The target is an Lrp/AsnC family transcriptional regulator from Maritalea.

Target sequence: MTTCVFVQLRCHPGKTYEVADAIYEREITSELYSTSGDFDLLMKIYIPDGEDVGMFINDHIVDIPGISRSLTTLTFKAF

Starting antibody Fv, numbered sequentially along each chain: VH: EVQLQQSGAELVKPGASVKLSCKASGYTSNNFFVHWVKQRPGRGLEWIGRIHLVFERAKYNEKFKSKATLTVDKPSSTAYMQLSSLTSEDSAVYYCARKEIIQGTKSFYWGQGTTLTVSS VL: QAVVTQESALTTSPGETVTLTCRSSTGAVNPYNYKNWVQEKPDHLFTGLIGGRLKRRPGVPARFSGSLIGNKAALTITGAQTEDEAIYFCALRIEGQSVFGGGTKLTVL

This is the structural model for those sequences.
Amino acid sequence: MTTCVFVQLRCHPGKTYEVADAIYEREITSELYSTSGDFDLLMKIYIPDGEDVGMFINDHIVDIPGISRSLTTLTFKAF
Amino acid sequence: EVQLQQSGAELVKPGASVKLSCKASGYTSNNFFVHWVKQRPGRGLEWIGRIHLVFERAKYNEKFKSKATLTVDKPSSTAYMQLSSLTSEDSAVYYCARKEIIQGTKSFYWGQGTTLTVSS
Amino acid sequence: QAVVTQESALTTSPGETVTLTCRSSTGAVNPYNYKNWVQEKPDHLFTGLIGGRLKRRPGVPARFSGSLIGNKAALTITGAQTEDEAIYFCALRIEGQSVFGGGTKLTVL
């Protein structure tokens, strides 16, 4: 069906809210959190069946202005 | 069912300000944008801006940035738009629309509109 | 000066398939700049039809579908019905702004 992935984003200084707003505007996340540590935002997303995960991330997320890094974590099974 | 109830028609003088309201009733979630749209005959729809209910931060069409101020009152689920320094160009029907912003399922409801007439 | 262009009017008949299009003056319509399709019926009755990622909204009849074709957004009504007579607006995101098209008046005779 759909693949669940988590995406962590590092934002340029002062850009985290603008990035979060753009994520919501694109309607591409089921959950979004601000986080501490090496990343600023954590997304939980579901990749539609038949779509390539890497292409989805590149097409919808990593070109949002204000993102400096992303890290995608695939999931295999929920416990 | 979700309904958006907008405030009643307004007749105001040039130079005044007006505050329009948009109240949601029925089932609601907190994770949505409230959009405001202007409609004049022959000019189609113009997007004024939107406000995120949870963050309470607005984004505006540059054309309206000095004209409109968007706010929300979370306890009452009511969004507001204040229009300032009114002129005849501000006479229009103004709509609010609620757009859920979570992936997968997207609710999109429109209010009934508020007619604003600016007349000397 | 970004402009979103739609057909001003189209006429169809019950049972026919009709496609409305939506074009941007600044480039191709793609998943990043496409926003939605909205129907306006008489007495200012607005209904969202096709939302983000071209998903049909709950309660919208299956005859309505959205697609991205030829650098345009398209709204297709497969088997048009008389109650589909309405004005249809598309909205795109251009340069950080939401921009509506001028609307297509669909007549079903």

Every structure and binding effect here is a computed prediction, not a measurement.

Round 1 mutates heavy arginine 50 to leucine and heavy isoleucine 101 to leucine, which is predicted to impair binding. In the starting design, Arg50 in CDR-H2 forms salt bridges with target Asp21 and Glu25, while Ile101 in CDR-H3 rests against target Tyr24. The variant cannot be placed reliably. Losing a positive charge beside acidic residues is a plausible cost, but the mutations are not separated here.

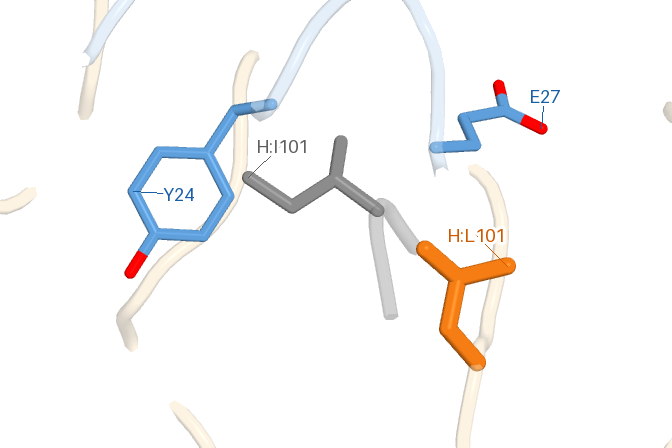
Heavy isoleucine 101 to leucine, overlaid on the parent pose, with the old side chain gray, the new one orange, and target Tyr24 and Glu27 blue. In every panel, a dashed line is a polar contact in that particular model; the text goes by what most predictions agree on, which may be fewer bonds.

Round 2 changes heavy phenylalanine 55 to lysine and heavy isoleucine 102 to leucine, and the predicted effect is negative. Phe55 in CDR-H2 lies against target Tyr17 and Tyr24, whereas Ile102 in CDR-H3 only grazes target Thr29 and Ser30. No dependable pose emerges. A charged lysine may be a poor replacement for a nonpolar ring among these tyrosines, though either mutation could be responsible.

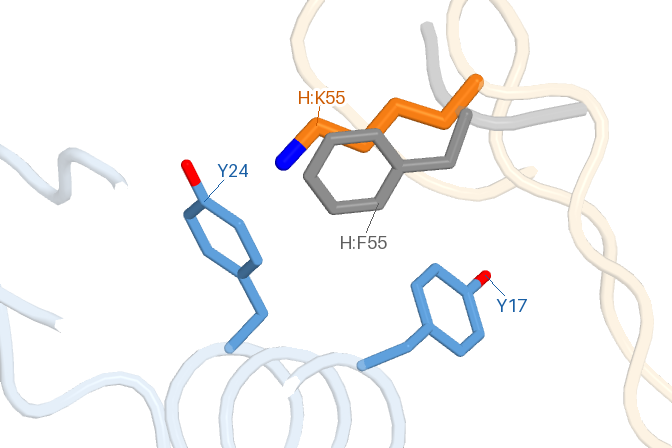
Heavy phenylalanine 55 to lysine, overlaid on the parent pose beside target Tyr17 and Tyr24.

In round 3, light lysine 35 to arginine with light arginine 93 to alanine gives a poorer predicted binder. Lys35 in CDR-L1 pairs with target Glu25, and Arg93 in CDR-L3 sits near the similarly charged target Arg26. Alanine should relieve that repulsion, so perhaps the bulkier arginine fits badly at 35, or alanine leaves too little side chain at 93. The variant's placement is too uncertain to say.

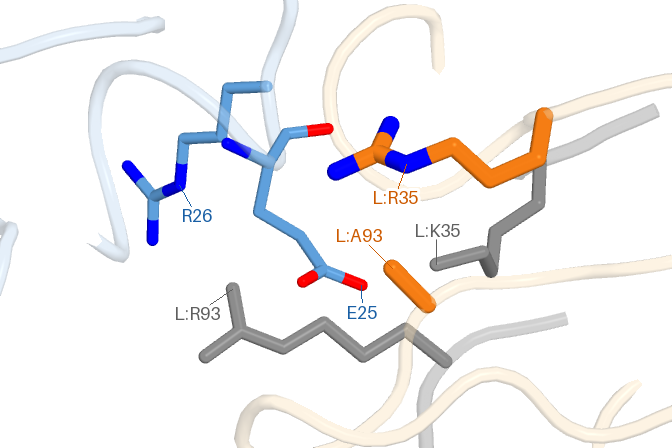
Light lysine 35 to arginine and arginine 93 to alanine, overlaid on the parent pose with target Glu25 and Arg26.

Round 4 takes heavy arginine 57 to asparagine and is predicted to impair binding. Arg57 in CDR-H2 leans on target Tyr17, while the variant has no trustworthy pose. The short, polar asparagine probably lacks the hydrocarbon surface that arginine offers the ring.

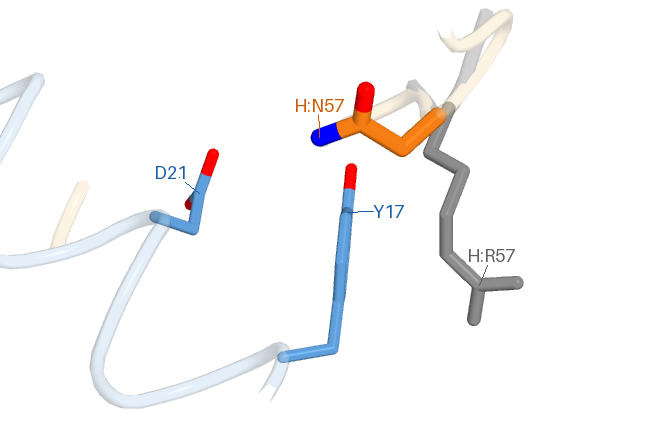
Heavy arginine 57 to asparagine, overlaid on the parent pose near target Tyr17 and Asp21.

Round 5 combines heavy phenylalanine 55 to leucine with light serine 98 to tryptophan, and is predicted to improve binding. Leu55 keeps the contacts with target Tyr17 and Tyr24 and adds Ala20 and Asp21, suggesting a closer fit along this helix. Trp98 in CDR-L3 brushes target Glu27, where serine had no steady partner.

Elsewhere, heavy Asn31 gains a hydrogen bond to target Tyr24, and heavy Arg57 reaches target Glu18. Light Arg93 is no longer close to target Arg26, and light Tyr32 loses touch with target Asp59. Neither mutation can be credited alone, and both enter the parent sequence.

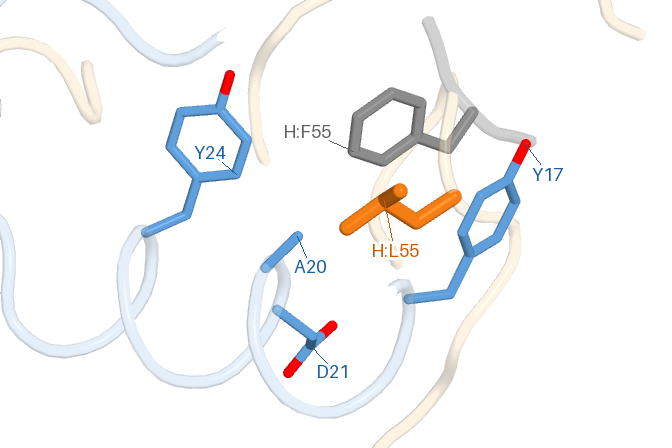
Heavy phenylalanine 55 to leucine, with target Tyr17, Ala20, Asp21 and Tyr24.

Round 6 mutates heavy arginine 50 to glutamine, with a strongly negative predicted effect. The parent's salt bridges to target Asp21 and Glu25 depend on a charge that glutamine lacks, and the variant cannot be positioned with confidence. This single mutation suggests that the acidic patch needs a positive partner, and that hydrogen bonding capacity is not enough.

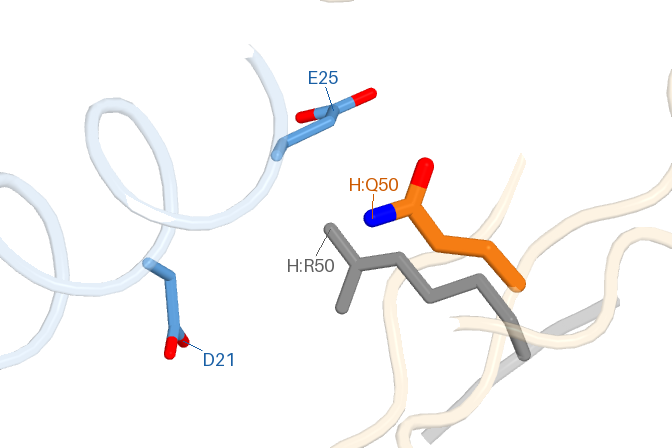
Heavy arginine 50 to glutamine, with target Asp21 and Glu25.

In round 7, heavy arginine 57 to histidine and light arginine 53 to tryptophan leave predicted binding about the same. Arg57 touches target Tyr17, Glu18 and Asp21, while His57 meets only Asp21, with a hydrogen bond. In CDR-L2, Trp53 settles against target Phe56, replacing arginine's glancing contacts with Glu27, Ile28, Pro48 and Phe56. Light Arg93 again approaches target Arg26. Gains and losses may cancel, and the parent sequence stands.

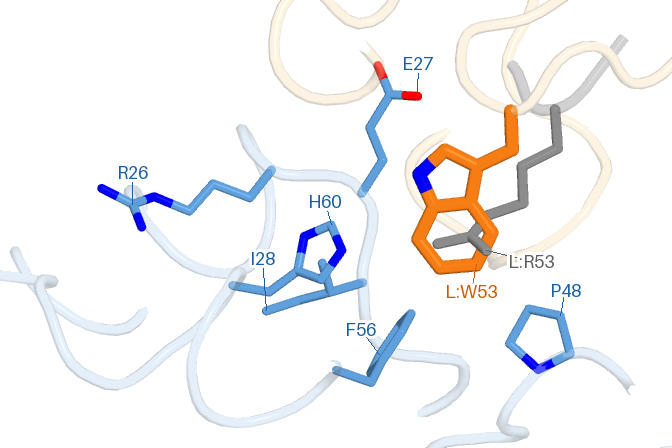
Light arginine 53 to tryptophan, with target Arg26, Glu27, Ile28, Pro48, Phe56 and His60.

Round 8 changes heavy lysine 106 to alanine and yields a far poorer predicted binder. Lys106 in CDR-H3 lies along target Glu27 and hydrogen bonds to its backbone. Alanine has neither the reach nor the side-chain donor, which may explain why no reliable complex is found.

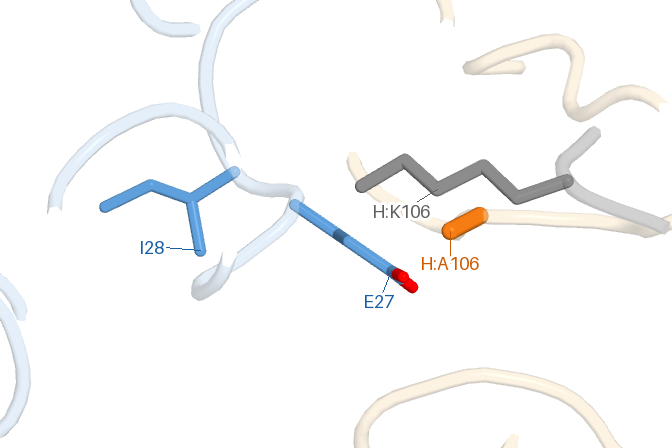
Heavy lysine 106 to alanine, with target Glu27 and Ile28.

Round 9 takes heavy arginine 57 to isoleucine, and the predicted effect is positive. Ile57 holds the contacts with target Tyr17 and Asp21, though not Glu18 in this model. Despite the nearby acids, a positive charge appears unnecessary here. Given the earlier result with asparagine, nonpolar surface against Tyr17 seems the more useful feature. Ile57 joins the parent sequence.

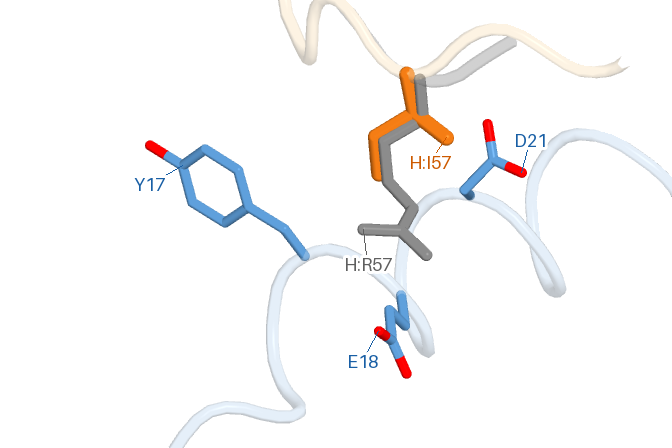
Heavy arginine 57 to isoleucine, with target Tyr17, Glu18 and Asp21.

Round 10 pairs heavy phenylalanine 33 to leucine with heavy leucine 55 to valine, and is predicted to impair binding severely. Phe33 in CDR-H1 presses against target Tyr24 and Glu25, while Leu55 spans the helix face from Tyr17 to Tyr24. The variant's pose is unresolved. Both side chains shrink, which could leave Tyr24 poorly enclosed.

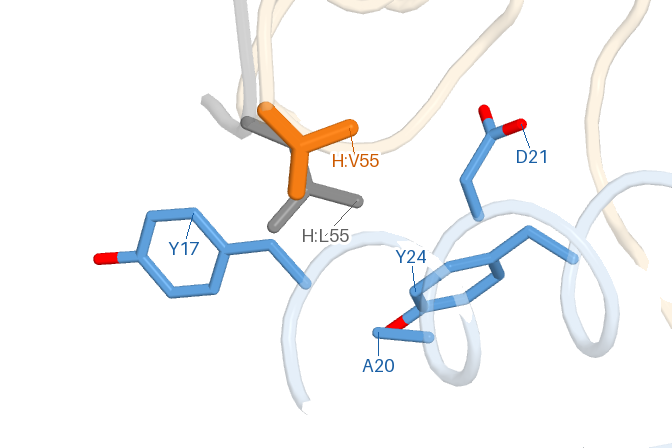
Heavy leucine 55 to valine, with target Tyr17, Ala20, Asp21 and Tyr24.

In round 11, heavy arginine 50 to threonine and heavy isoleucine 101 to valine make a much poorer predicted binder. Threonine cannot reproduce the salt bridges to target Asp21 and Glu25, and valine offers less surface to target Tyr24. There is no credible pose to inspect. The glutamine result suggests that losing the charge could suffice, leaving valine's share unknown.

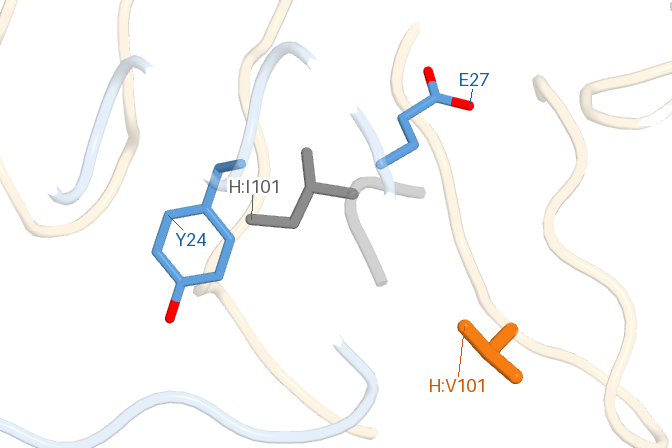
Heavy isoleucine 101 to valine, overlaid on the parent pose with target Tyr24 and Glu27.

Round 12 tests heavy phenylalanine 33 to leucine alone, and the predicted effect is negative. Leu33 still meets target Tyr24 but no longer Glu25, and heavy Gln103 loses contact with target Thr29. The broad ring apparently covers this end of the helix better. The penalty is smaller than in round 10, from the same parent sequence, implying that valine at heavy 55 adds a cost of its own.

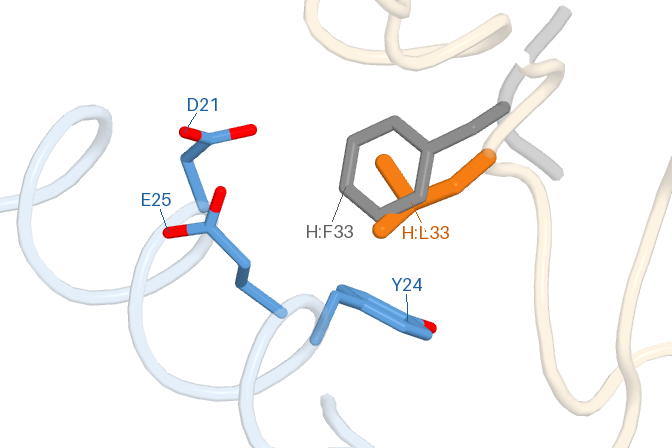
Heavy phenylalanine 33 to leucine, with target Asp21, Tyr24 and Glu25.

Round 13 mutates heavy asparagine 31 to leucine and heavy leucine 55 to isoleucine, with a large negative predicted effect. Asn31 in CDR-H1 hydrogen bonds to target Tyr24, which a leucine side chain cannot do. Isoleucine branches closer to the backbone than Leu55 and may sit less easily on the target helix. Without a dependable pose, both explanations remain open.

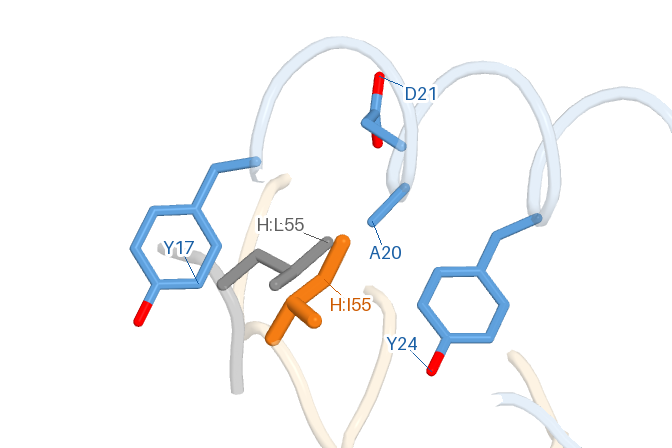
Heavy leucine 55 to isoleucine, with target Tyr17, Ala20, Asp21 and Tyr24.

Round 14 changes heavy asparagine 31 to serine and light tyrosine 32 to threonine, which is predicted to impair binding greatly. In the parent, Asn31 bonds to target Tyr24, and Tyr32 in CDR-L1 rests on target His60. The shorter replacements may fail to reach these partners, but the variant cannot be placed well enough to check.

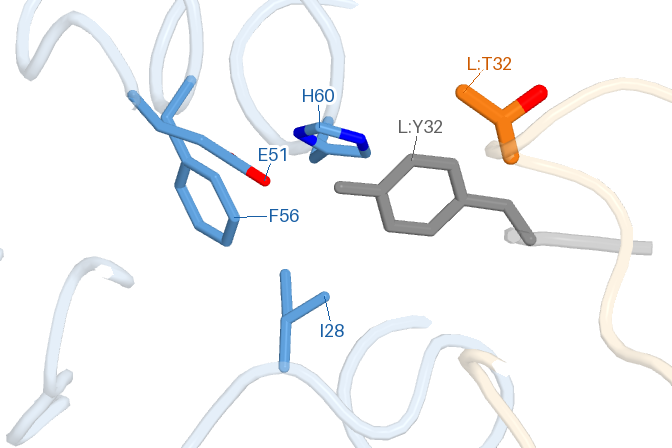
Light tyrosine 32 to threonine, overlaid on the parent pose with target Ile28, Glu51, Phe56 and His60.

In round 15, heavy lysine 99 to arginine with light arginine 93 to phenylalanine gives a better predicted binder. Arg99 in CDR-H3 preserves the salt bridge to target Glu27 and also lies closely against that residue. Phe93 touches target Glu25, as arginine did, without carrying a positive charge into the neighborhood of target Arg26. Either feature could help, and both mutations pass into the parent sequence.

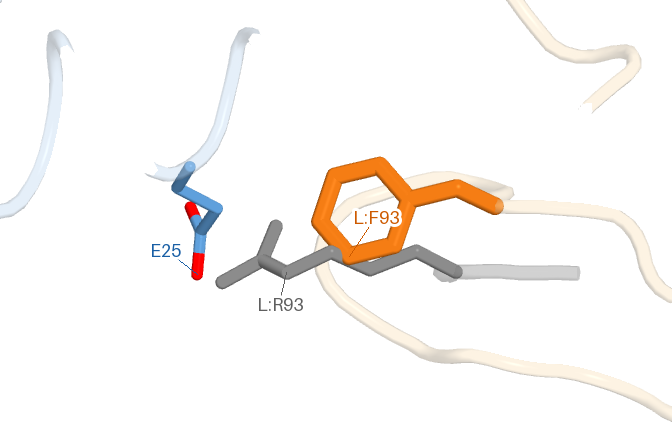
Light arginine 93 to phenylalanine, with target Glu25.

Round 16 takes heavy isoleucine 101 to leucine alone, and the predicted effect is strongly negative. Both isomers contact target Tyr24, so the local contacts do not explain the drop. Farther away, light Tyr34 gains a hydrogen bond to the backbone of target Arg26, and light Arg53 gains a salt bridge to target Glu51. Meanwhile, light Tyr32 loses its hydrogen bond to Glu51, light Lys35 its salt bridge to target Glu27, and heavy Ile57 a contact with target Glu18 seen in the current parent. The altered branching may disturb how the wider interface fits.

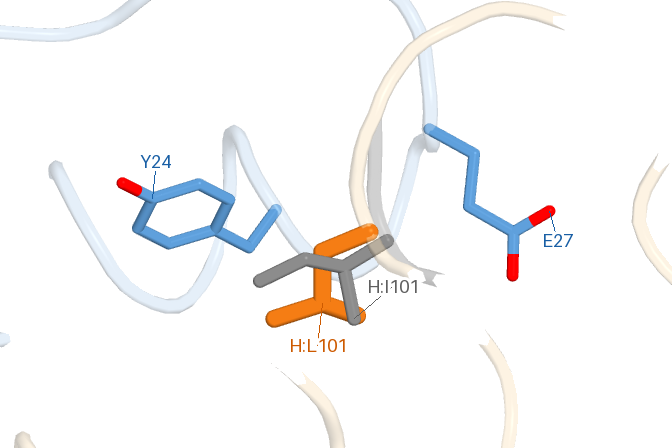
Heavy isoleucine 101 to leucine, with target Tyr24 and Glu27.

Round 17 combines heavy valine 54 to leucine with heavy glutamine 103 to alanine, producing a far poorer predicted binder. Position 54 in CDR-H2 has no consistent target contact before or after. Gln103 in CDR-H3 lies against target Tyr46, whereas Ala103 finds no steady partner. The pose shifts, and heavy Ile102 leaves target Ser30. Shortening Gln103 is the likelier cause, although an indirect effect of Leu54 is possible.

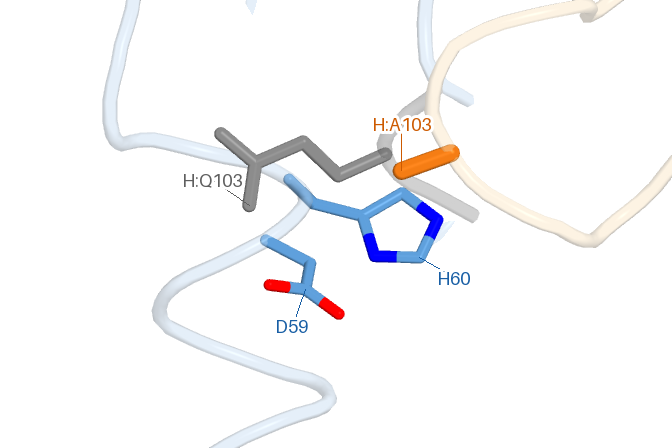
Heavy glutamine 103 to alanine, with the parent overlaid on the new pose near target Asp59 and His60.

The best design is the parent sequence from round 15, carrying heavy Leu55, Ile57 and Arg99 with light Phe93 and Trp98. It is a far better predicted binder than the starting design, and its interface is modelled with moderate confidence.

Final sequence: VH: EVQLQQSGAELVKPGASVKLSCKASGYTSNNFFVHWVKQRPGRGLEWIGRIHLVLEIAKYNEKFKSKATLTVDKPSSTAYMQLSSLTSEDSAVYYCARREIIQGTKSFYWGQGTTLTVSS VL: QAVVTQESALTTSPGETVTLTCRSSTGAVNPYNYKNWVQEKPDHLFTGLIGGRLKRRPGVPARFSGSLIGNKAALTITGAQTEDEAIYFCALFIEGQWVFGGGTKLTVL

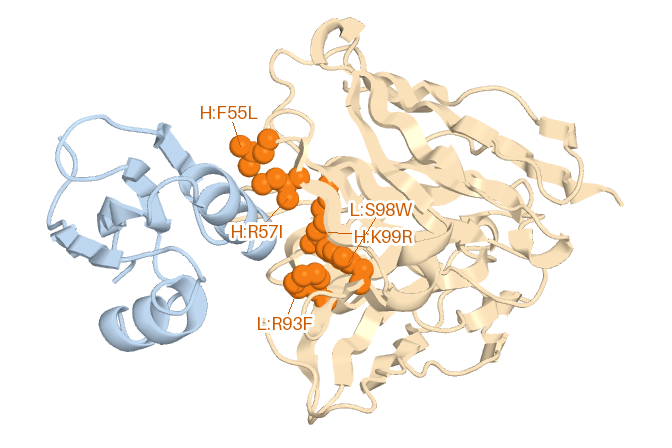
The final complex, with the target pale blue, the binder pale orange, and side chains that differ from the start as orange spheres.

The predictions favor a binder that fits closely along the target helix from Tyr17 to Glu25. Target Tyr24 is central, surrounded by an aromatic ring at heavy 33, isoleucine at heavy 101, leucine at heavy 55, histidine at heavy 52 and a hydrogen-bonding asparagine at heavy 31. Single mutations support Phe33 and Ile101, while the evidence for Leu55 and Asn31 comes from pairs, and His52 is untested. Beside target Tyr17, nonpolar isoleucine is favored at heavy 57.

The target's acids favor well-placed positive charges. Heavy Arg50 serves Asp21 and Glu25, heavy Lys59 also meets Glu25, and heavy Arg99 and light Lys35 pair with Glu27. Phenylalanine at light 93 is favored in combination with heavy Arg99. At the edges, the predictions support keeping heavy Gln103 against target Tyr46 and light Tyr32 against target Glu51 and His60, though neither is tested alone.

The predictions disfavor neutralizing heavy Arg50, shrinking the side chains around target Tyr24, and truncating heavy Lys106, even though it is not among the final model's main contacts. They also argue against assuming that similar nonpolar residues are interchangeable, since merely moving a methyl branch at heavy 101 carries a large predicted cost.